The target was 6-carboxy-5,6,7,8-tetrahydropterin synthase from Actinomycetes.

Target sequence: MLTILQVGRGEFGFSAAHAGLHDGEFEPLHGHTFQVTLRLFGEPGFDGMLIDFSKVKSALREAIAPLRRRTLIPGLAQQARITSENDTVSIATSGKAYVLPADDVVVLPLANTTTEAIAGYLLEQVLPHLQGECLTTAELEVSEAPDTSVTARVDVN

Starting minibinder: GVLVPFPLPGDRSNLLSVDPDDINNVRVNISGVRAAIKEFKEEGIPEKDIKKAEEFLKKLEELEKELEAKQ

Folding the sequences together gives this model.
């Protein structure tokens, strides 16, 4: 029987700052407490297990940890220039610039730091830990506000 | 992780955070760089700039193989 294992919210929230790129310019830098939910689909094995909960929780904690209390920087954004000097990281477009302590940022392999891109990033970070014959689909949901969310989905086979 | 310059079109570069001891971080960087190269090709970016990004990708793929051998 198809079964859904869900881990999320509670301890899997994280606060981070970001500015999305729109038409080559950053929106104002701002923060969210993002809420993360991971859903795993499949048919349990003969032992009645889909996957160990502690393994799933550990994978999700590890994926979130580098983002927690950081400013998320889109390293692959062509419209932005991201450089480092001394202990700072500079990020600029034609219209504005930020200079931040290097320890306060994380530079991600993303073209933008939208909720959609964050959901995809986190899903990719957890997938290697979720290998198993019983799983067919994984979904990772990120919510930046109570009334909205984005879900990234992938087939696990 | 280590801040590494990724070549962008037009003799520019942006920093990426790469952890050479974390295979999952290396793999997300590979995925992101592959997507960027696909976008460069669709935008008609000159081949010489695409080759620089492809060389960067190859170095990440070599690093992934080295980390796999340690597992």
């Amino acid at each position: 029987m198809l079964t859904i294992l869900q881990v999320g919210r509670g301890e899997f929230g994280f606060s981070a700052a970001h500015a999305g790129l729109h038409d080559g310019e950053f929106e104002p830098l701002h923060g969210h407490t993002f809420q993360v939910t991971l859903r795993l689909f499949g048919e349990p094995g003969f032992d009645g297990m889909l996957i160990d909960f502690s393994k799933v929780k550990s994978a999700l904690r590890e994926a979130i940890a580098p983002l927690r209390r950081r400013t998320l920087i889109p390293g692959l954004a062509q419209q932005a220039r991201i450089t480092s000097e001394n202990d700072t990281v500079s990020i600029a477009t034609s219209g504005k610039a930020y200079v931040l302590p290097a320890d306060d940022v994380v530079v991600l392999p993303l073209a933008n730091t939208t909720t959609e891109a964050i959901a995809g990033y986190l899903l990719e970070q957890v997938l290697p830990h979720l290998q198993g014959e019983c799983l067919t689909t994984a979904e990772l949901e990120v919510s930046e506000a109570p009334d909205t969310s984005v879900t990234a989905r992938v087939d696990v086979n | 992780g280590v801040l590494v310059p990724f070549p962008l079109p037009g003799d520019r570069s942006n920093l990426l955070s790469v952890d050479p001891d974390d295979i999952n971080n290396v793999r997300v960087n590979i995925s992101g760089v592959r997507a960027a190269i696909k976008e460069f090709k669709e935008e008609g970016i000159p081949e010489k700039d695409i080759k620089k990004a492809e060389e960067f990708l190859k170095k990440l793929e070599e690093l992934e193989k080295e980390l796999e051998a340690k597992q």

All the structures and outcomes described here were computed predictions, and none was checked by experiment.

The first step made two replacements, L16->F in the binder's second strand and S31->N in its helix, and was predicted to impair binding severely. L16 had rested against target G75 and L76, whereas phenylalanine met G75 and V107. S31 had hydrogen-bonded to target E124, which asparagine only brushed. Either loss could have mattered, and the starting design remained the baseline.

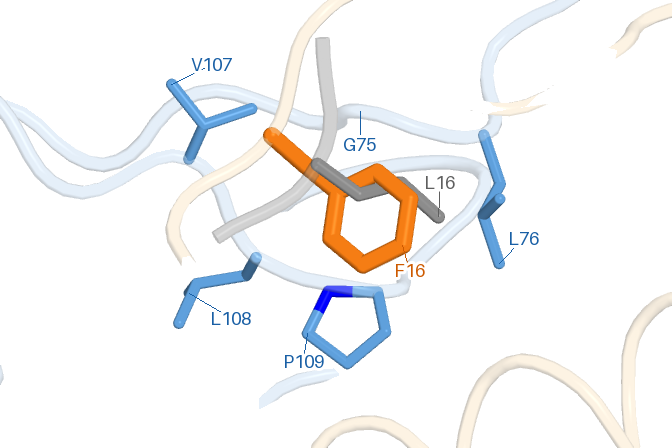
L16->F beside target G75, L76 and V107, with the old side chain gray, the new one orange and target residues blue. These views use one predicted model apiece and draw its polar contacts as dashes; the description keeps to bonds found in a majority of the models.

Next came R12->A and L15->F, both in the second strand, giving what was expected to be a weaker binder. Alanine removed a positive charge near target R81, but also arginine's hydrogen bond to the backbone of target Q78. F15 still lay against target I82, T83 and S84, without the backbone hydrogen bond to I82. The lost bonds may have outweighed any relief from charge repulsion.

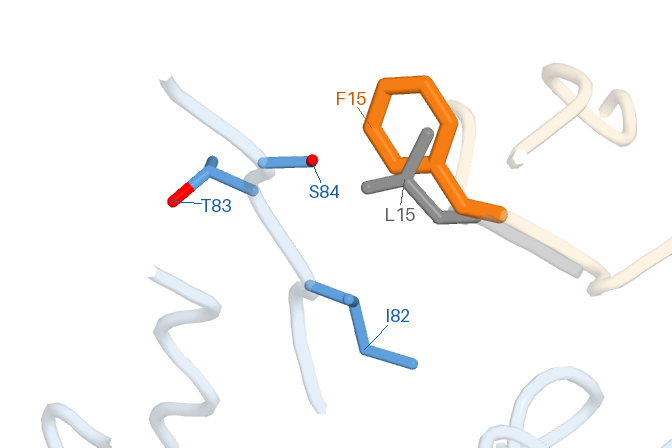
L15->F with target I82, T83 and S84.

Pairing L8->F in the first strand with V28->E in the helix was predicted to impair binding greatly. L8 had touched target Q78, and V28 had sat against target Y121, E124 and Q125. The variant could not be placed reliably. A carboxylate near E124 was a plausible problem, though it was not tested alone.

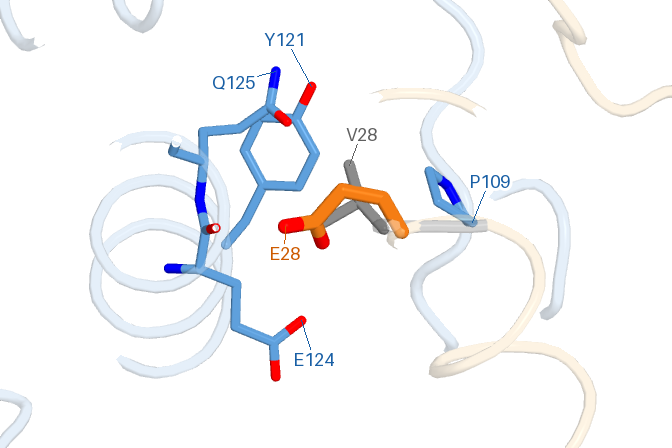
V28->E with target Y121, E124 and Q125.

With P9->I in a loop and L16->K in the second strand, the design was expected to be a far weaker binder. P9 had only grazed target Q78, while L16 had covered target G75 and L76. No dependable complex emerged, perhaps because lysine brought a charge to a nonpolar patch.

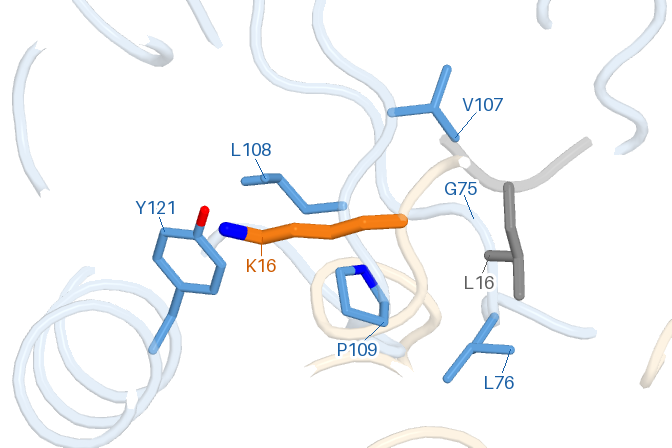
L16->K, overlaid on the baseline pose, near target G75, L76 and P109.

Two replacements in the first strand, L3->F and F6->Y, were predicted to impair binding sharply. L3 had been just within reach of target S84, V89 and V107, and F6 had leaned on target L76. Both side chains grew and one gained a hydroxyl, but the binding mode became too uncertain to show which mattered.

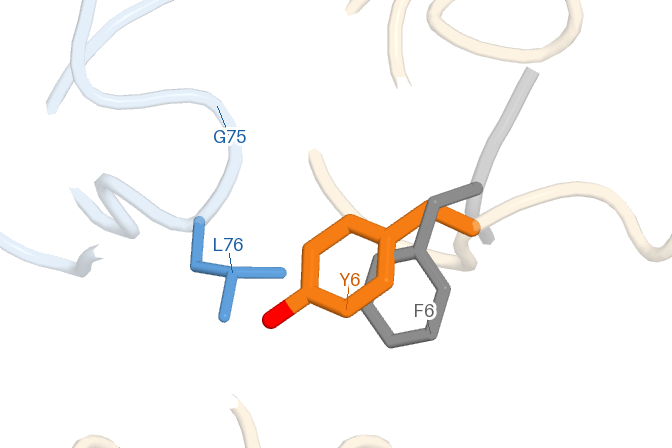
F6->Y beside target G75 and L76.

When L16->K in the second strand was joined by V28->L in the helix, the result was expected to be a far weaker binder. L16 had lain over target G75 and L76, and V28 against target Y121, E124 and Q125, but the variant had no well-defined position. The charged lysine was a natural suspect, since both steps containing it ended this way, although the larger leucine may also have crowded the target helix.

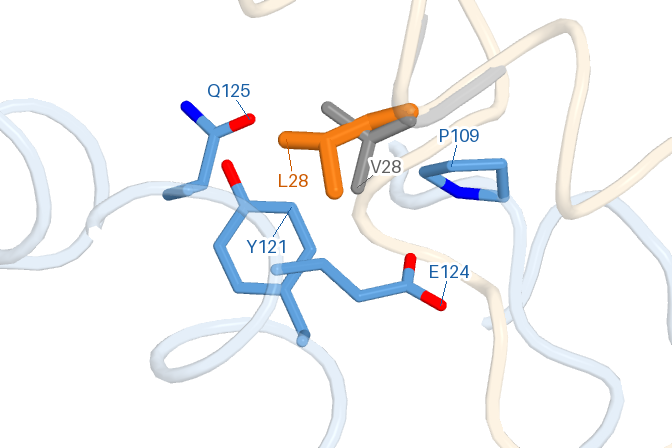
V28->L, overlaid on the baseline pose, near target P109, Y121, E124 and Q125.

The single helix replacement V33->Y was expected to make a much weaker binder. Valine had made only slight contact with target L76, yet with tyrosine the binder found no convincing position. The large ring may have lacked room, either against the target loop or within the binder's own fold.

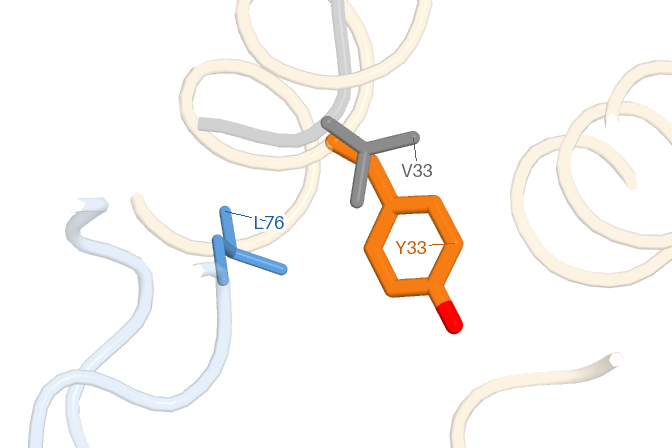
V33->Y near target L76.

L8->W, alone in the first strand, was predicted to impair binding heavily. Leucine had touched target Q78, and tryptophan spread across L76, A77 and Q78. Binder R12 gained a hydrogen bond to the backbone of target A80, while binder F40 lost contact with Q78. These contacts did not readily explain so large a setback.

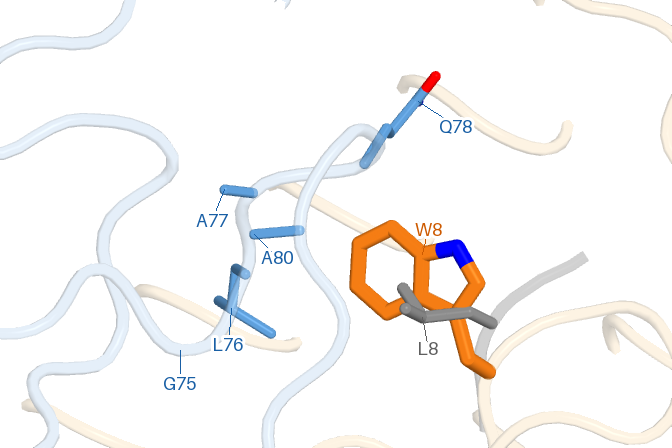
L8->W with target L76, A77 and Q78.

The next step combined S17->R in the second strand with E43->L in the helix, and predicted binding was essentially unchanged. Arginine gave up serine's contact with target V107, and leucine exchanged glutamate's hydrogen bond to target Q78 for contact with Q79. Binder N14 also lost its links to target G75 and R81. Why these losses cost so little was unclear, and neither replacement was kept.

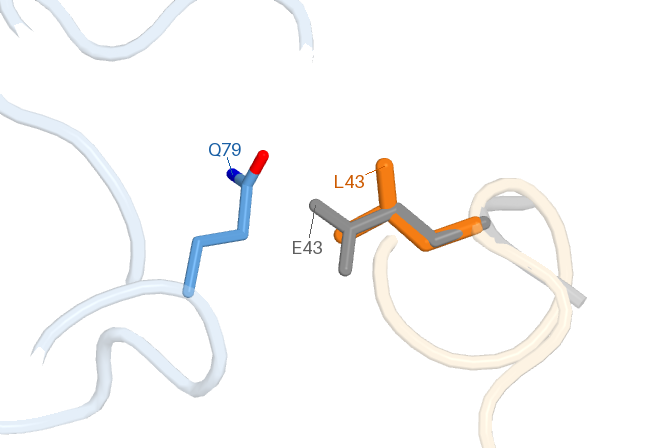
E43->L beside target Q79, with the old binder overlaid on the new pose.

N24->D, in the helix, was predicted to improve binding. Asparagine had touched target P128 and hydrogen-bonded to H129. Aspartate kept that bond and settled against H129 itself. A carboxylate is a strong hydrogen-bond acceptor and may have suited the histidine better, especially if the ring carried some positive charge. Elsewhere, binder S17 gained a hydrogen bond to the backbone of target V107. This design became the baseline.

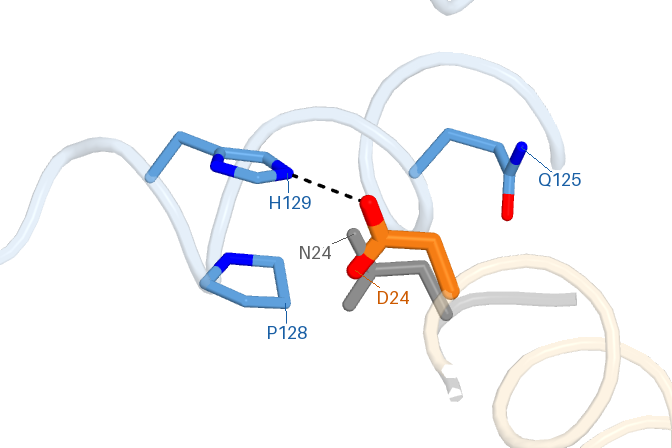
N24->D with target Q125, P128 and H129.

On that background, the neighbouring helix replacements V28->I and N29->V were expected to give a far weaker binder. Position 28 kept target Y121 and Q125 and traded P109 for E124, while position 29 still met P109. Farther away, binder L15 gained a backbone bond to target I82, but binder S17 lost its hydrogen bonds to target V107, and binder N14 its bond to target G75. Two adjacent beta-branched residues may have shifted how the binder sat.

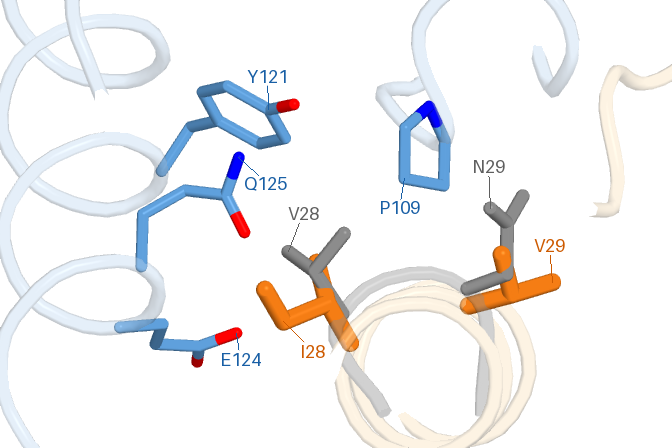
V28->I and N29->V with target P109, Y121, E124 and Q125.

Together, N14->R in the second strand and N29->M in the helix were predicted to impair binding drastically. N14 had hydrogen-bonded to the target backbone at G75, A77, A80 and I82, and N29 had adjoined target P109. The variant had no trustworthy placement. Asparagine's short amide both donates and accepts hydrogen bonds, a role that the long arginine probably could not fill.

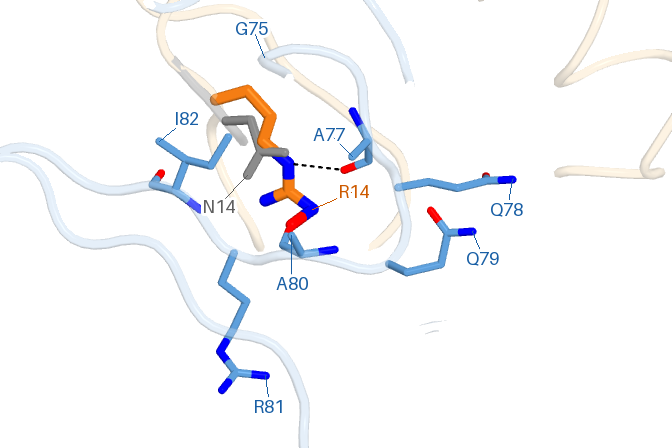
N14->R with target G75, A77, A80 and I82.

N29->K by itself was expected to produce a much weaker binder. The helix asparagine had lain against target P109, and with lysine the complex could no longer be modelled with confidence. A long, charged side chain was presumably a poor match for the nonpolar surface around that proline.

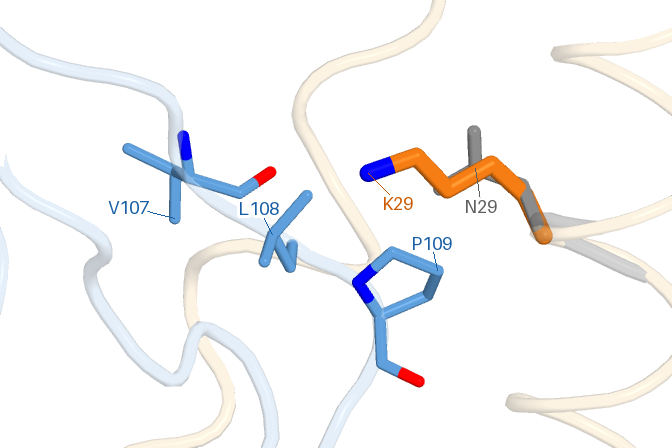
N29->K, overlaid on the baseline pose, near target V107, L108 and P109.

A step joining D24->Q and V28->L in the helix was predicted to impair binding. Glutamine still hydrogen-bonded to target H129 but leaned on P128, as the original asparagine had. Leucine kept target P109 and Y121 and lost Q125, and binder S17 lost its hydrogen bonds to target V107. The missing charge at 24 or the added bulk at 28 could have been responsible.

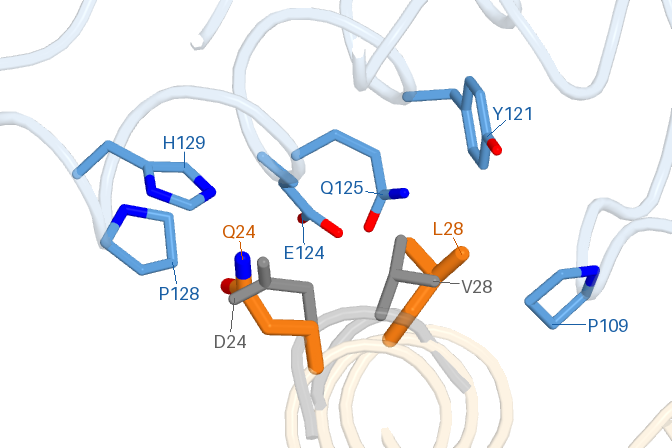
V28->L and D24->Q with target P109, Y121, Q125, P128 and H129.

With S17->T in the second strand and D22->N in a loop, the design was expected to be a stronger binder. Threonine preserved serine's hydrogen bonds to the backbone of target V107 and extended its contact to V106. Its extra methyl group and its preference for strands may both have helped. Position 22 had no lasting target contact in either form, although removing its charge could have contributed. Both replacements entered the baseline.

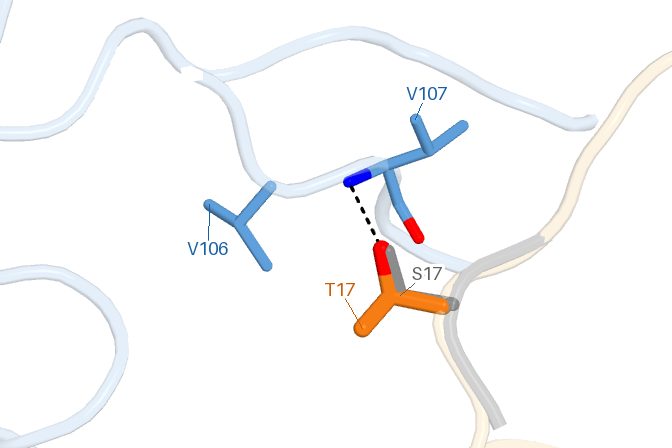
S17->T beside target V106 and V107.

F6->D in the first strand and L15->I in the second were predicted to impair binding severely. Aspartate abandoned the contact that phenylalanine had made with target L76. Isoleucine formed a backbone bond to target I82 and traded S84 for V89 and V107, while binder N14 lost its bond to target A77. Uncovering the hydrophobic L76 seemed the likelier cause, but the two replacements were not separated.

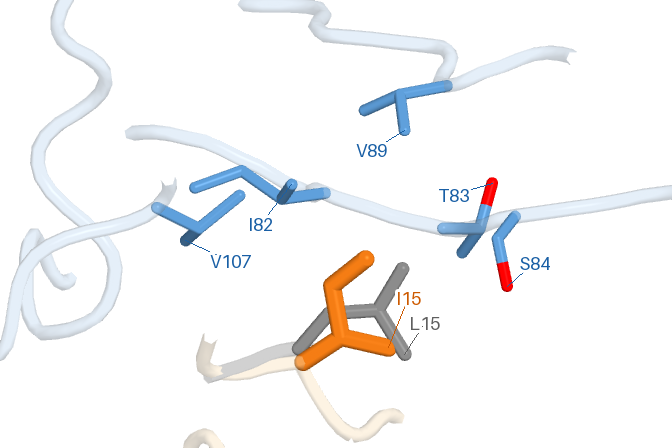
L15->I with target I82, T83, S84, V89 and V107.

The strand replacements L3->K and N14->Y were expected to yield a far weaker binder. L3 had been marginal to the interface, whereas N14 had bonded to several target backbone groups between G75 and I82. No reliable arrangement was found. A tyrosine ring was unlikely to reproduce those bonds, and lysine may have added a cost of its own.

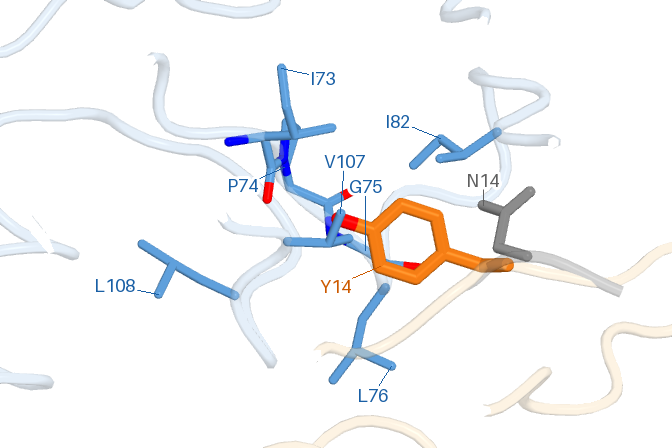
N14->Y, overlaid on the baseline pose, near target G75, L76 and I82.

Then L15->V in the second strand and V28->G in the helix were predicted to improve binding. Valine stayed against target I82 and T83 and gained a backbone hydrogen bond with I82, leaving target S84 to binder L3. Glycine retained only faint contact where V28 had met target Y121, E124 and Q125, and the backbone of binder D24 gained a hydrogen bond to Q125. Smaller side chains may have let the binder's backbone approach more closely, though neither replacement could be credited alone. Both were carried into the baseline.

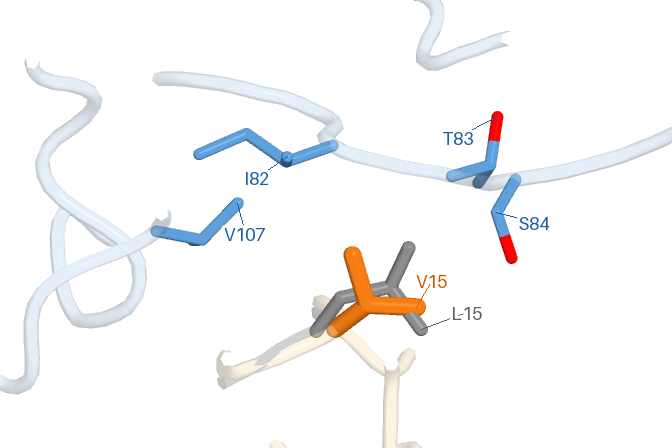
L15->V with target I82, T83 and S84.

Combining D24->L and F40->H in the helix was expected to make a weaker binder. Leucine removed a negative charge near target E62 and touched E62, Q125 and H129, but could not hydrogen-bond to the histidine. H40 scarcely reached target Q78, on which phenylalanine had rested, and binder E43 lost its hydrogen bond to Q78 as well. Losses at either site may have explained the result, and the baseline stood.

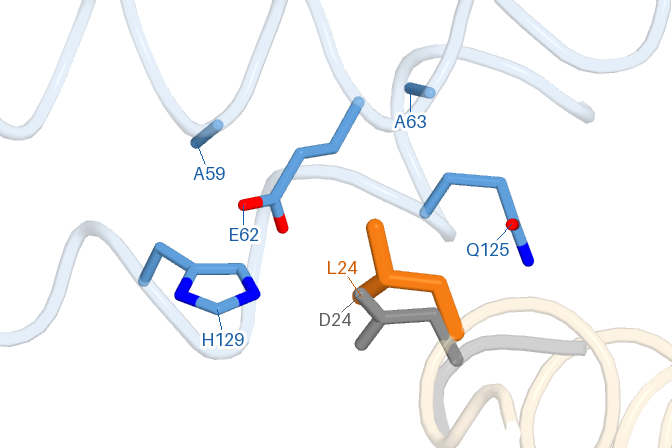
D24->L with target E62, Q125 and H129.

The best design therefore carried L15->V, S17->T, D22->N, N24->D and V28->G. Its interface was modelled with confidence, and it was expected to be a much stronger binder than the starting design.

Final sequence: GVLVPFPLPGDRSNVLTVDPDNIDNVRGNISGVRAAIKEFKEEGIPEKDIKKAEEFLKKLEELEKELEAKQ

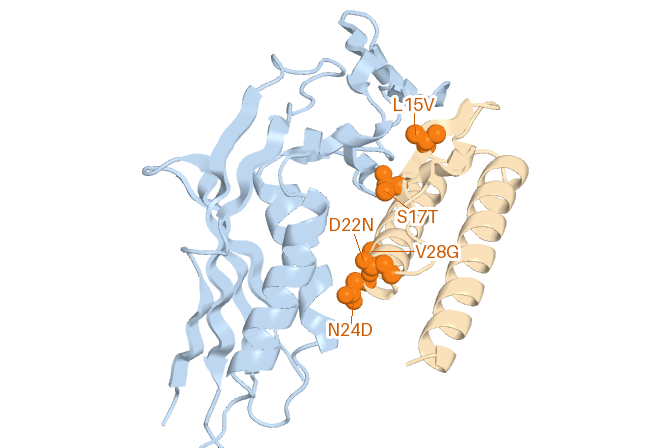
The final complex, with the target pale blue, the binder pale orange and side chains that differ from the start as orange spheres.

The predictions favored an interface built around the binder's second strand. That meant asparagine at 14 for the target backbone from G75 to I82, a compact valine at 15 beside target I82 and T83, leucine at 16 over target G75 and L76, and threonine at 17 along target V106 and V107. Around this strand, binder F6 covered target L76, while binder R12, F40 and E43 engaged target Q78, although E43 appeared replaceable. In the helix, the favored design had aspartate at 24 for target H129 and glycine at 28, and it retained asparagine at 29 for target P109 and serine at 31 for target E124.

The clearest things to avoid, each predicted to impair binding on its own, were tryptophan at binder position 8, lysine at 29 and tyrosine at 33. Paired replacements also argued, less directly, against large residues at 14, charges at 6 or 16, and anything bigger than valine at 28. Overall, the predictions favored keeping target L76 under nonpolar cover and using compact side chains that left room for backbone hydrogen bonds.